# Substitutions in an antibody Fv directed at a polymerase nucleotidyl transferase domain-containing protein

The target was a polymerase nucleotidyl transferase domain-containing protein from Betaproteobacteria.

Target sequence: MGTLDTLHSKRKEILDTAARHGARNVRVFGSVARGSDTDESDIDLLVEFEPDRSLYDLVGLQLDIESLLGRRADVVTEGSLSTYLRERVLAEAFPL

Starting Fv, with each chain numbered sequentially: VH: QVQLQQSGAELVKPGASVKLSCKASGYTSTNHMMYWVKQRPGQGLEWIGEIYLSSGYTNFNEKFKSKATLTVDKSSSTAYMQLSSLTSEDSAVYYCTRGIHFEYWGQGTLVTVSA VL: DIQMTQSPASLSVSVGETVTITCRASENVGLSVAWYQQKQGKSPQLLVYATSKLADGVPSRFSGSGSGTQYSLKINSLQSEDFGSYYCQHTYQFPLTFGGGTKLEIK

The predicted pose of the binder on its target:
Amino acid sequence: MGTLDTLHSKRKEILDTAARHGARNVRVFGSVARGSDTDESDIDLLVEFEPDRSLYDLVGLQLDIESLLGRRADVVTEGSLSTYLRERVLAEAFPL
Amino acid sequence: QVQLQQSGAELVKPGASVKLSCKASGYTSTNHMMYWVKQRPGQGLEWIGEIYLSSGYTNFNEKFKSKATLTVDKSSSTAYMQLSSLTSEDSAVYYCTRGIHFEYWGQGTLVTVSA
Amino acid sequence: DIQMTQSPASLSVSVGETVTITCRASENVGLSVAWYQQKQGKSPQLLVYATSKLADGVPSRFSGSGSGTQYSLKINSLQSEDFGSYYCQHTYQFPLTFGGGTKLEIK
Repeated sequence: MGTLDTLHSKRKEILDTAARHGARNVRVFGSVARGSDTDESDIDLLVEFEPDRSLYDLVGLQLDIESLLGRRADVVTEGSLSTYLRERVLAEAFPL
Repeated sequence: QVQLQQSGAELVKPGASVKLSCKASGYTSTNHMMYWVKQRPGQGLEWIGEIYLSSGYTNFNEKFKSKATLTVDKSSSTAYMQLSSLTSEDSAVYYCTRGIHFEYWGQGTLVTVSA
Repeated sequence: DIQMTQSPASLSVSVGETVTITCRASENVGLSVAWYQQKQGKSPQLLVYATSKLADGVPSRFSGSGSGTQYSLKINSLQSEDFGSYYCQHTYQFPLTFGGGTKLEIK
């Protein structure tokens, strides 16, 4: 079962977890979005936080996603990306 | 390169159902979503929903959730869309597309609902 | 749902002119905007994705720009093959929605 299939099977749980941390508009990027992922690949998620959320919420969301999926995850925001990475990430990201 | 071949035009009566097909050929290195798009004259393009060809996972625009059913036959790489309880509002060209940026489009299938 | 309001609805121009088509999103769509060209009787074709990235094979006379809620497609030095309809689309969140279209006609 591929990584994207795993994300689809847990879609509601992922979105509910994001909402608990004040995050919305969950998107997939990186090797999973490109279809070049392996079972050892990190799961890369792009999210948008409510105003006045902190790095505490980002780290908490990342840890909860890792617990839910049993795999390493990177959770980022548009603002946390360097200018040159932002364009690449946004070009390949798609909503979950 | 990916090619999408859609089934031929349909002329159907109100209240009937129709099943459209979209056969994918050519290769990507990945399992991608197949999307369906409706185009009525004067109303532009509407996203109907998506199906992941490897698993049959679906996600719909709420507007079409009771109208459209998406399925896949993985062995033939063919996706299907069934439209139910047809009305004149369903008369349109229906496209299948692939790629996260809708890079690949089928030729479209004209559905005409006429008494 | 995010609405994409596209303008103008139609435009009459001559070969060689420069055209700008705009698309306003009802909320921030974070550069997740694509543009499509559809010639009469044909399927749409991708021109631009991620606001400003040209799809493979698209001539450099096409360019996209924008941020937040305001996005544009620019066509420099129009060619005869550029006449047709143009659509913007966001891919920021579900449902994915398209603009109402711009019909580009020869003057």

All structures and binding outcomes described here were computed predictions, and none was measured experimentally.

Round 1. The heavy-chain substitutions H32D/S55D replaced His32, which grazed target Arg34, and Ser55, which hydrogen-bonded to target Asp5. Computationally, the variant bound more favorably than the starting design, and both substitutions were kept. Asp32 made no stable contact, while Asp55 hydrogen-bonded to target His8 and lay against Asp5 despite their like charges. The new bond may have outweighed that repulsion, although neither substitution was tested alone.

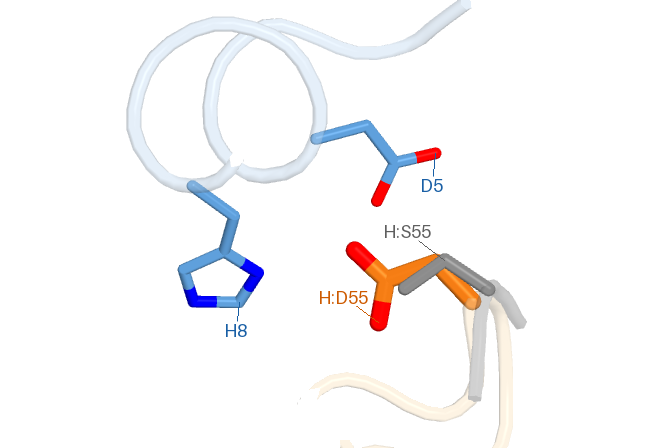
Heavy-chain S55D beside target Asp5 and His8, with the old side chain in gray, the new one in orange and target residues in blue. The close-ups each come from a single predicted structure, whose polar contacts are dashed; the text goes by what most predictions agree on, which may be fewer bonds.

Round 2. Heavy-chain Y57F removed the hydroxyl from a ring that rested against target His8 and Arg11. After this substitution, the Fv was predicted to bind more tightly, and Phe57 was carried forward. The ring kept both contacts, and new hydrogen bonds joined heavy-chain Asn59 to target Arg11 and the light-chain Tyr92 backbone to target Asn25. Removing the hydroxyl may have let Arg11 settle against Asn59.

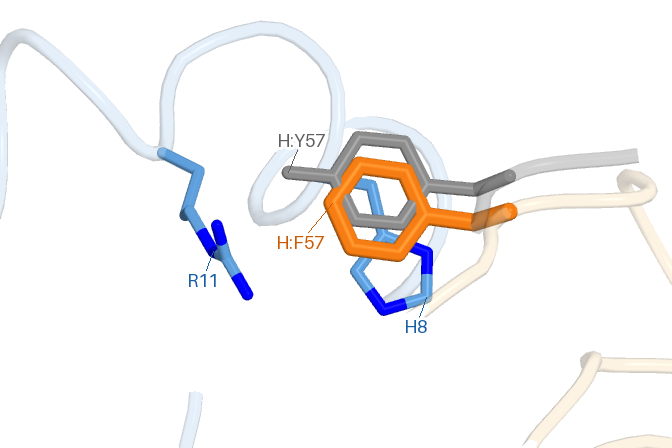
Heavy-chain Y57F beside target His8 and Arg11.

Round 3. Heavy-chain F57Q was combined with light-chain Y92I. Phe57 had contacted target His8 and Arg11, while Tyr92 had hydrogen-bonded to target Asn25 and packed against Asn25, Arg27 and Glu48. Predicted binding deteriorated sharply relative to the best design so far, and the pair was discarded. The complex could not be modelled reliably, so the loss of aromatic packing at either site remained only a plausible cause.

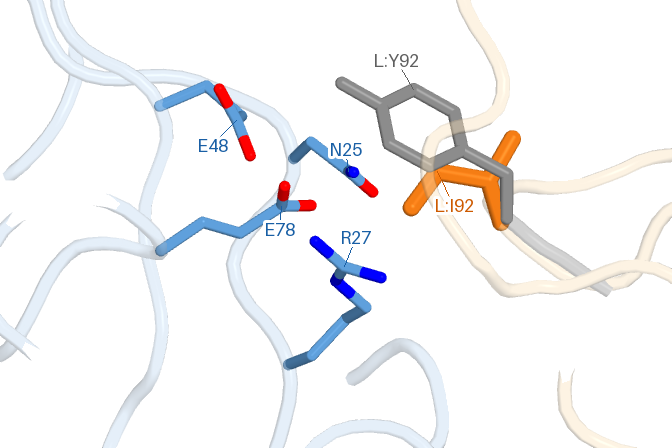
Light-chain Y92I, superposed on the earlier design's pose, with target Asn25, Arg27, Glu48 and Glu78.

Round 4. Heavy-chain N59E placed an acid where Asn59 had hydrogen-bonded to target Arg11. Against the best design so far, the computed outcome was negative for binding, and Asn59 was retained. Glu59 formed a salt bridge with Arg11, so the contacts did not explain the decline. The cost of stripping water from a carboxylate may have exceeded the benefit of pairing it.

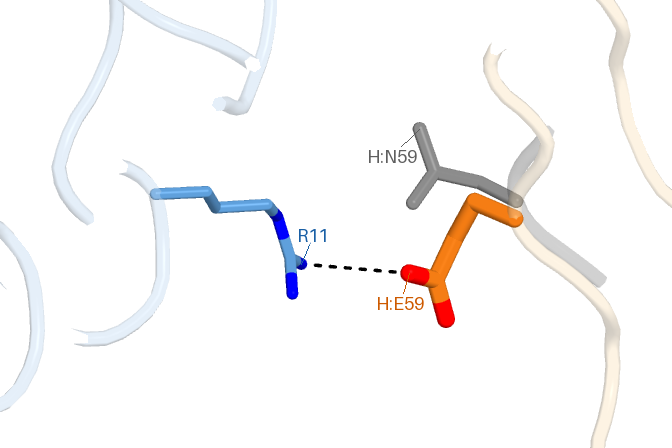
Heavy-chain N59E beside target Arg11.

Round 5. Heavy-chain Y52Q/H101F altered Tyr52, which lay against target Leu4 and His8, and His101, which hydrogen-bonded to the backbone of target Ala91. The change seemed to hurt predicted binding severely and was not kept. No dependable binding geometry emerged. Glutamine lacks tyrosine's broad ring and phenylalanine cannot supply histidine's hydrogen bond, so either could have been responsible.

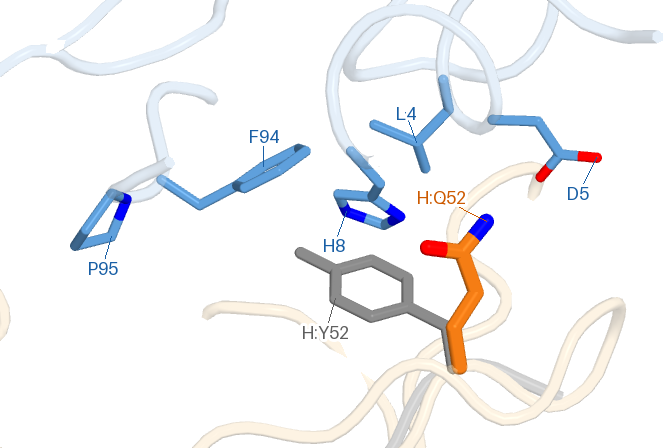
Heavy-chain Y52Q, superposed on the earlier design's pose, with target Leu4, Asp5, His8, Phe94 and Pro95.

Round 6. Heavy-chain M33Q/I100R replaced two hydrophobic residues that touched target Phe94, with Ile100 also touching target Glu92. With these substitutions, the modelled association seemed to improve, and both were carried forward. Gln33 only brushed Phe94, whereas Arg100 packed against target Ala33 and Phe94 and hydrogen-bonded to the Ala33 backbone. Heavy-chain Asn31 gained hydrogen bonds to target Asp37 and the Val32 backbone, while light-chain Ser32 lost its bond to target Arg27. Arginine plausibly suited the site by combining a long nonpolar stem with a hydrogen-donating tip, but its share of the gain was not isolated.

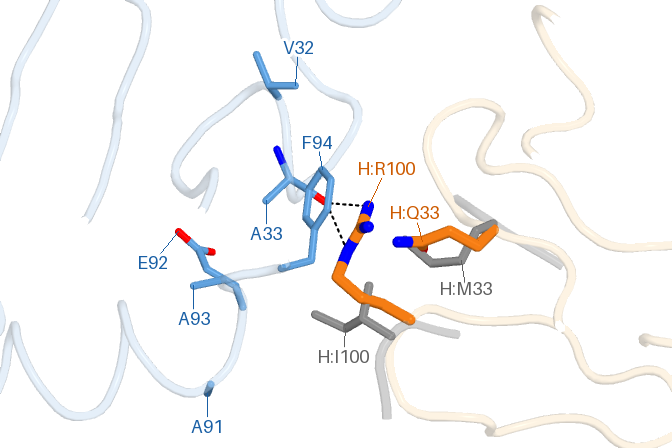
Heavy-chain M33Q/I100R with target Val32, Ala33 and Ala91 through Phe94.

Round 7. Light-chain L31K/Y49H changed Leu31, which rested on target Leu90, and the framework residue Tyr49, which grazed target Ala91. Computationally, this variant bound less favorably than the best design so far and was set aside. Neither new residue held a steady contact, and heavy-chain Asn31 lost its hydrogen bonds to the target. A charged lysine was probably a poor partner for Leu90, though His49 may also have contributed.

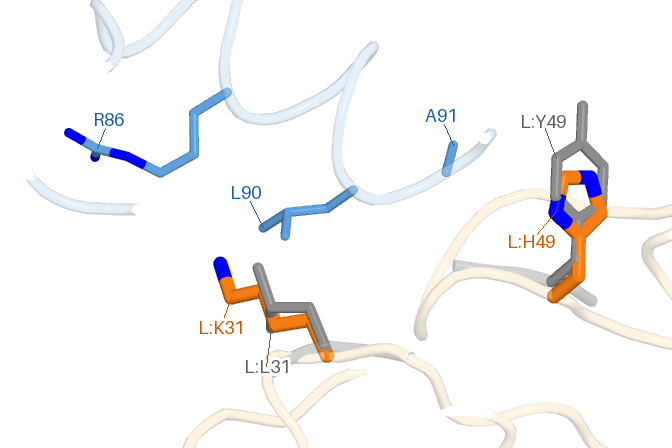
Light-chain L31K/Y49H with target Arg86, Leu90 and Ala91.

Round 8. Heavy-chain R100N was paired with light-chain Y92R. Arg100 had engaged target Ala33 and Phe94, while Tyr92 had hydrogen-bonded to target Asn25 and Glu48 and lain against Arg27. Afterward, the Fv was expected to bind far more loosely, and neither substitution was kept. Asn100 made only glancing contacts, and Arg92 formed a salt bridge with Glu48 but sat near the positive Arg27. Shorter reach at one site and repulsion at the other were both likely factors.

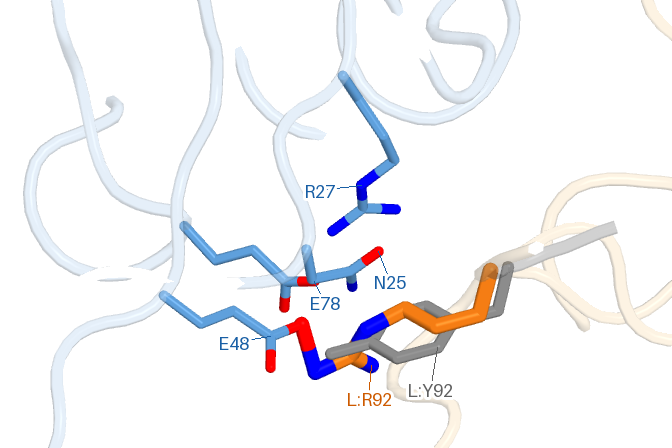
Light-chain Y92R with target Asn25, Arg27, Glu48 and Glu78.

Round 9. Heavy-chain N59D exchanged the amide bonded to target Arg11 for an acid of similar size. Predicted binding deteriorated greatly, and Asn59 again stayed. Asp59 formed a salt bridge with Arg11, but heavy-chain Asn31 lost contact with target Leu4, Gly35 and Asp37. Together with round 4, this suggested that negative charge was unfavorable here at either side-chain length.

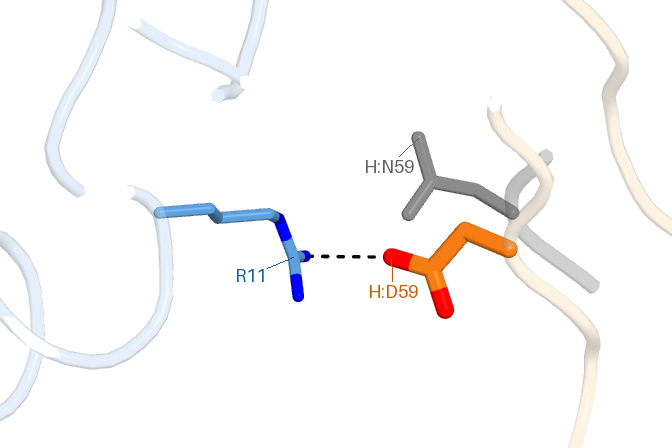
Heavy-chain N59D beside target Arg11.

Round 10. Heavy-chain Q33H accompanied light-chain Y92R. Gln33 had lightly touched target Phe94, and Tyr92 had engaged target Asn25, Arg27 and Glu48. The computed outcome was strongly negative for binding, leaving the best design so far unchanged. The Fv could not be placed on the target with confidence. The parallel with round 8 cast suspicion on Y92R, although it was never tested alone.

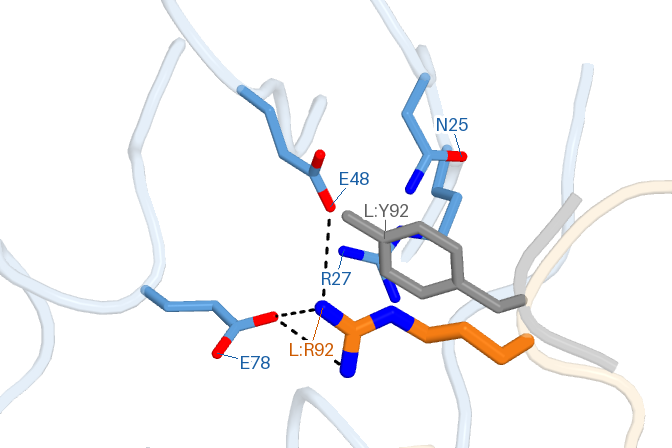
Light-chain Y92R among target Asn25, Arg27, Glu48 and Glu78.

Round 11. Heavy-chain Q33E/Y52I replaced Gln33, at the edge of target Phe94, and Tyr52, which by then contacted target Leu4, His8 and Phe94. The change seemed to hurt modelled binding substantially and was dropped. Glu33 remained marginal, and Ile52 reached only His8. Heavy-chain Ser54 gained a hydrogen bond to target Asp5, but heavy-chain Asn31 lost contacts. Isoleucine was probably too compact to span the surface that tyrosine had covered.

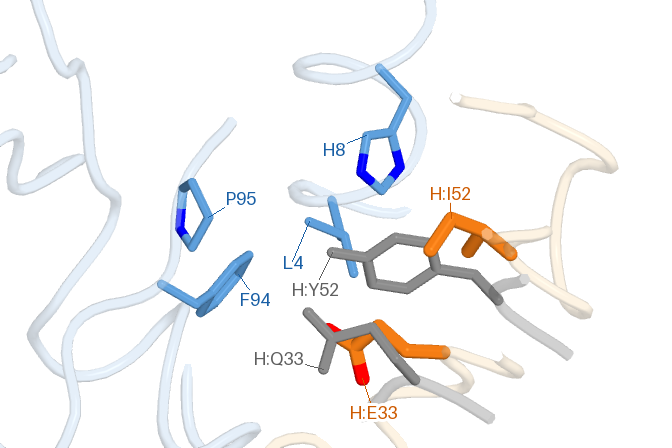
Heavy-chain Q33E/Y52I with target Leu4, His8, Phe94 and Pro95.

Round 12. Heavy-chain R100E reversed the charge of the residue that bonded to the target Ala33 backbone and lay against target Phe94. With this substitution, the predicted association seemed to deteriorate markedly, and Arg100 was retained. No trustworthy structure was obtained. Glutamate cannot donate a hydrogen bond to a backbone carbonyl and may also have been repelled by nearby target Glu92.

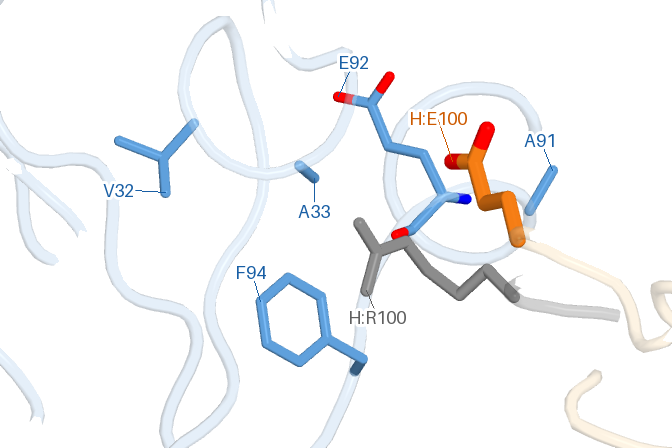
Heavy-chain R100E, superposed on the earlier design's pose, with target Val32, Ala33, Ala91, Glu92 and Phe94.

Round 13. Heavy-chain N31L/Y52N altered Asn31, which touched target Leu4 and Gly35 and bonded to Asp37 and the Val32 backbone, and Tyr52, which spanned target Leu4, His8 and Phe94. Computationally, the variant bound much less favorably than the best design so far and was discarded. Leu31 lay along target Ala33, Arg34 and Gly35 without hydrogen bonds, Asn52 contacted only His8, and heavy-chain Asn59 released target Arg11. Lost polar bonds and lost ring packing may both have mattered.

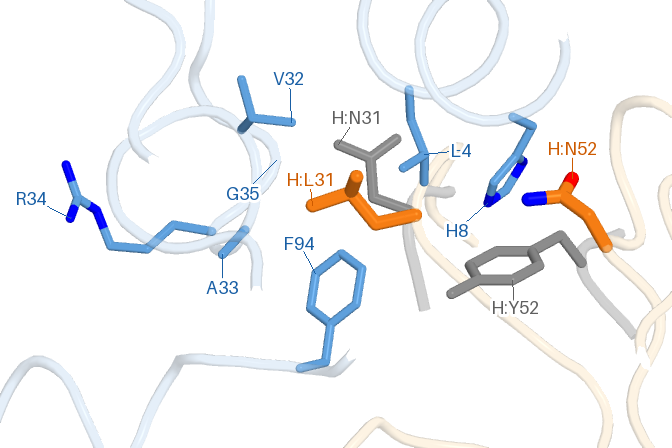
Heavy-chain N31L/Y52N with target Leu4, His8, Val32 through Gly35, and Phe94.

Round 14. Heavy-chain Y52H was combined with light-chain E27D. Tyr52 had contacted target Leu4, His8 and Phe94, whereas Glu27 had only skimmed target Arg24. After these substitutions, the Fv was predicted to bind much more loosely, and neither was adopted. Asp27 stayed peripheral, His52 kept only the His8 contact, and heavy-chain Asn31 again lost contacts. The smaller ring at position 52 was therefore the likelier cause.

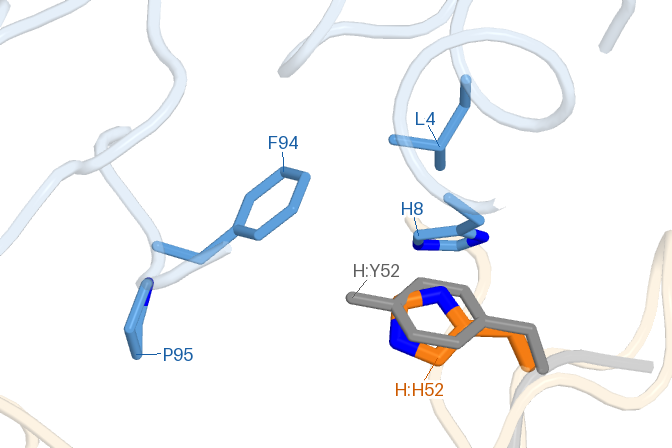
Heavy-chain Y52H with target Leu4, His8, Phe94 and Pro95.

Round 15. Heavy-chain D55S/F57Y restored two starting residues. Asp55 had bonded to target His8 beside Asp5, and Phe57 had contacted target His8 and Arg11. Predicted binding deteriorated, and the reversions were not kept. Ser55 merely grazed Asp5, Tyr57 touched only His8, and heavy-chain Asn31 lost contacts. Weaker engagement of His8 and Arg11 was a plausible reason, consistent with rounds 1 and 2.

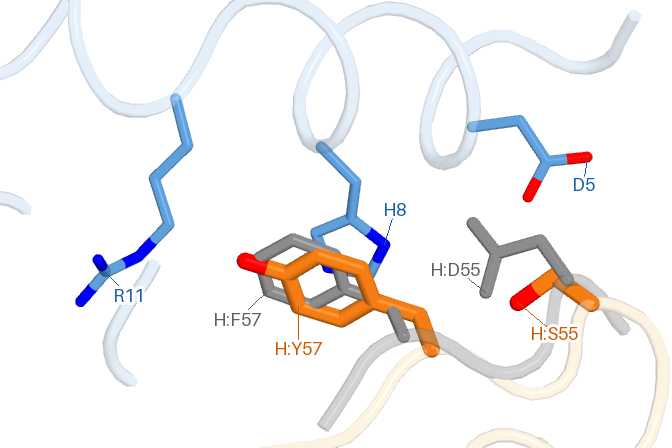
Heavy-chain D55S/F57Y with target Asp5, His8 and Arg11.

The best design overall came from round 6 and carried heavy-chain H32D/M33Q/S55D/Y57F/I100R with an unchanged light chain. Its interface was modelled with confidence, and its predicted binding was far better than that of the starting Fv.

Final sequence: VH: QVQLQQSGAELVKPGASVKLSCKASGYTSTNDQMYWVKQRPGQGLEWIGEIYLSDGFTNFNEKFKSKATLTVDKSSSTAYMQLSSLTSEDSAVYYCTRGRHFEYWGQGTLVTVSA VL: DIQMTQSPASLSVSVGETVTITCRASENVGLSVAWYQQKQGKSPQLLVYATSKLADGVPSRFSGSGSGTQYSLKINSLQSEDFGSYYCQHTYQFPLTFGGGTKLEIK

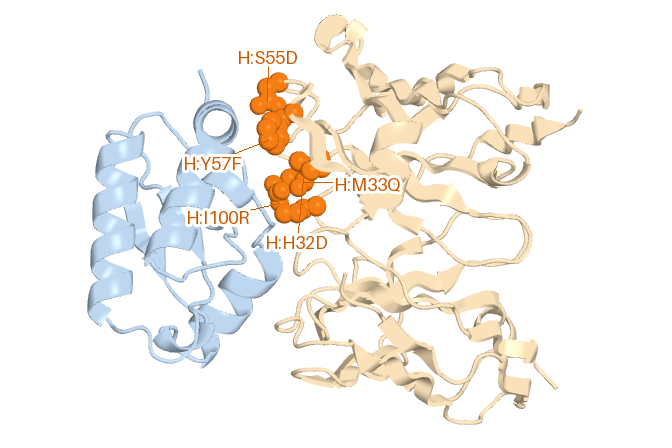
The whole final complex, with the target in pale blue, the Fv in pale orange and side chains that differ from the start as orange spheres.

Along the target helix bearing Leu4, His8 and Arg11, the predictions favored a large aromatic ring at heavy-chain 52 (tyrosine), a hydrogen-bond acceptor at 55 (aspartate), phenylalanine over tyrosine at 57 and a neutral amide at 59. Around target Val32 to Asp37, they favored heavy-chain Asn31 and Arg100, whose side chains can donate hydrogen bonds to the backbone, with the arginine also covering target Phe94.

Near target Glu87, Leu90 and Ala91, the favored design kept a positive light-chain Lys53, a hydrophobic light-chain Leu31 and a hydrogen-bonding heavy-chain His101, respectively. Light-chain Tyr92 offered both a ring and hydrogen bonding to the patch of target Asn25, Arg27 and Glu48. Lys53 was never varied, and the others in this group, like heavy-chain Asn31 and Tyr52, were changed only in pairs, so their individual importance was inferred.

The predictions disfavored acids at heavy-chain 59 and 100, as well as variants that shrank heavy-chain Tyr52 or replaced light-chain Tyr92 or Leu31. A new salt bridge was no assurance of better predicted binding, and poorer variants often lost the contacts of heavy-chain Asn31 even when the substitution lay elsewhere.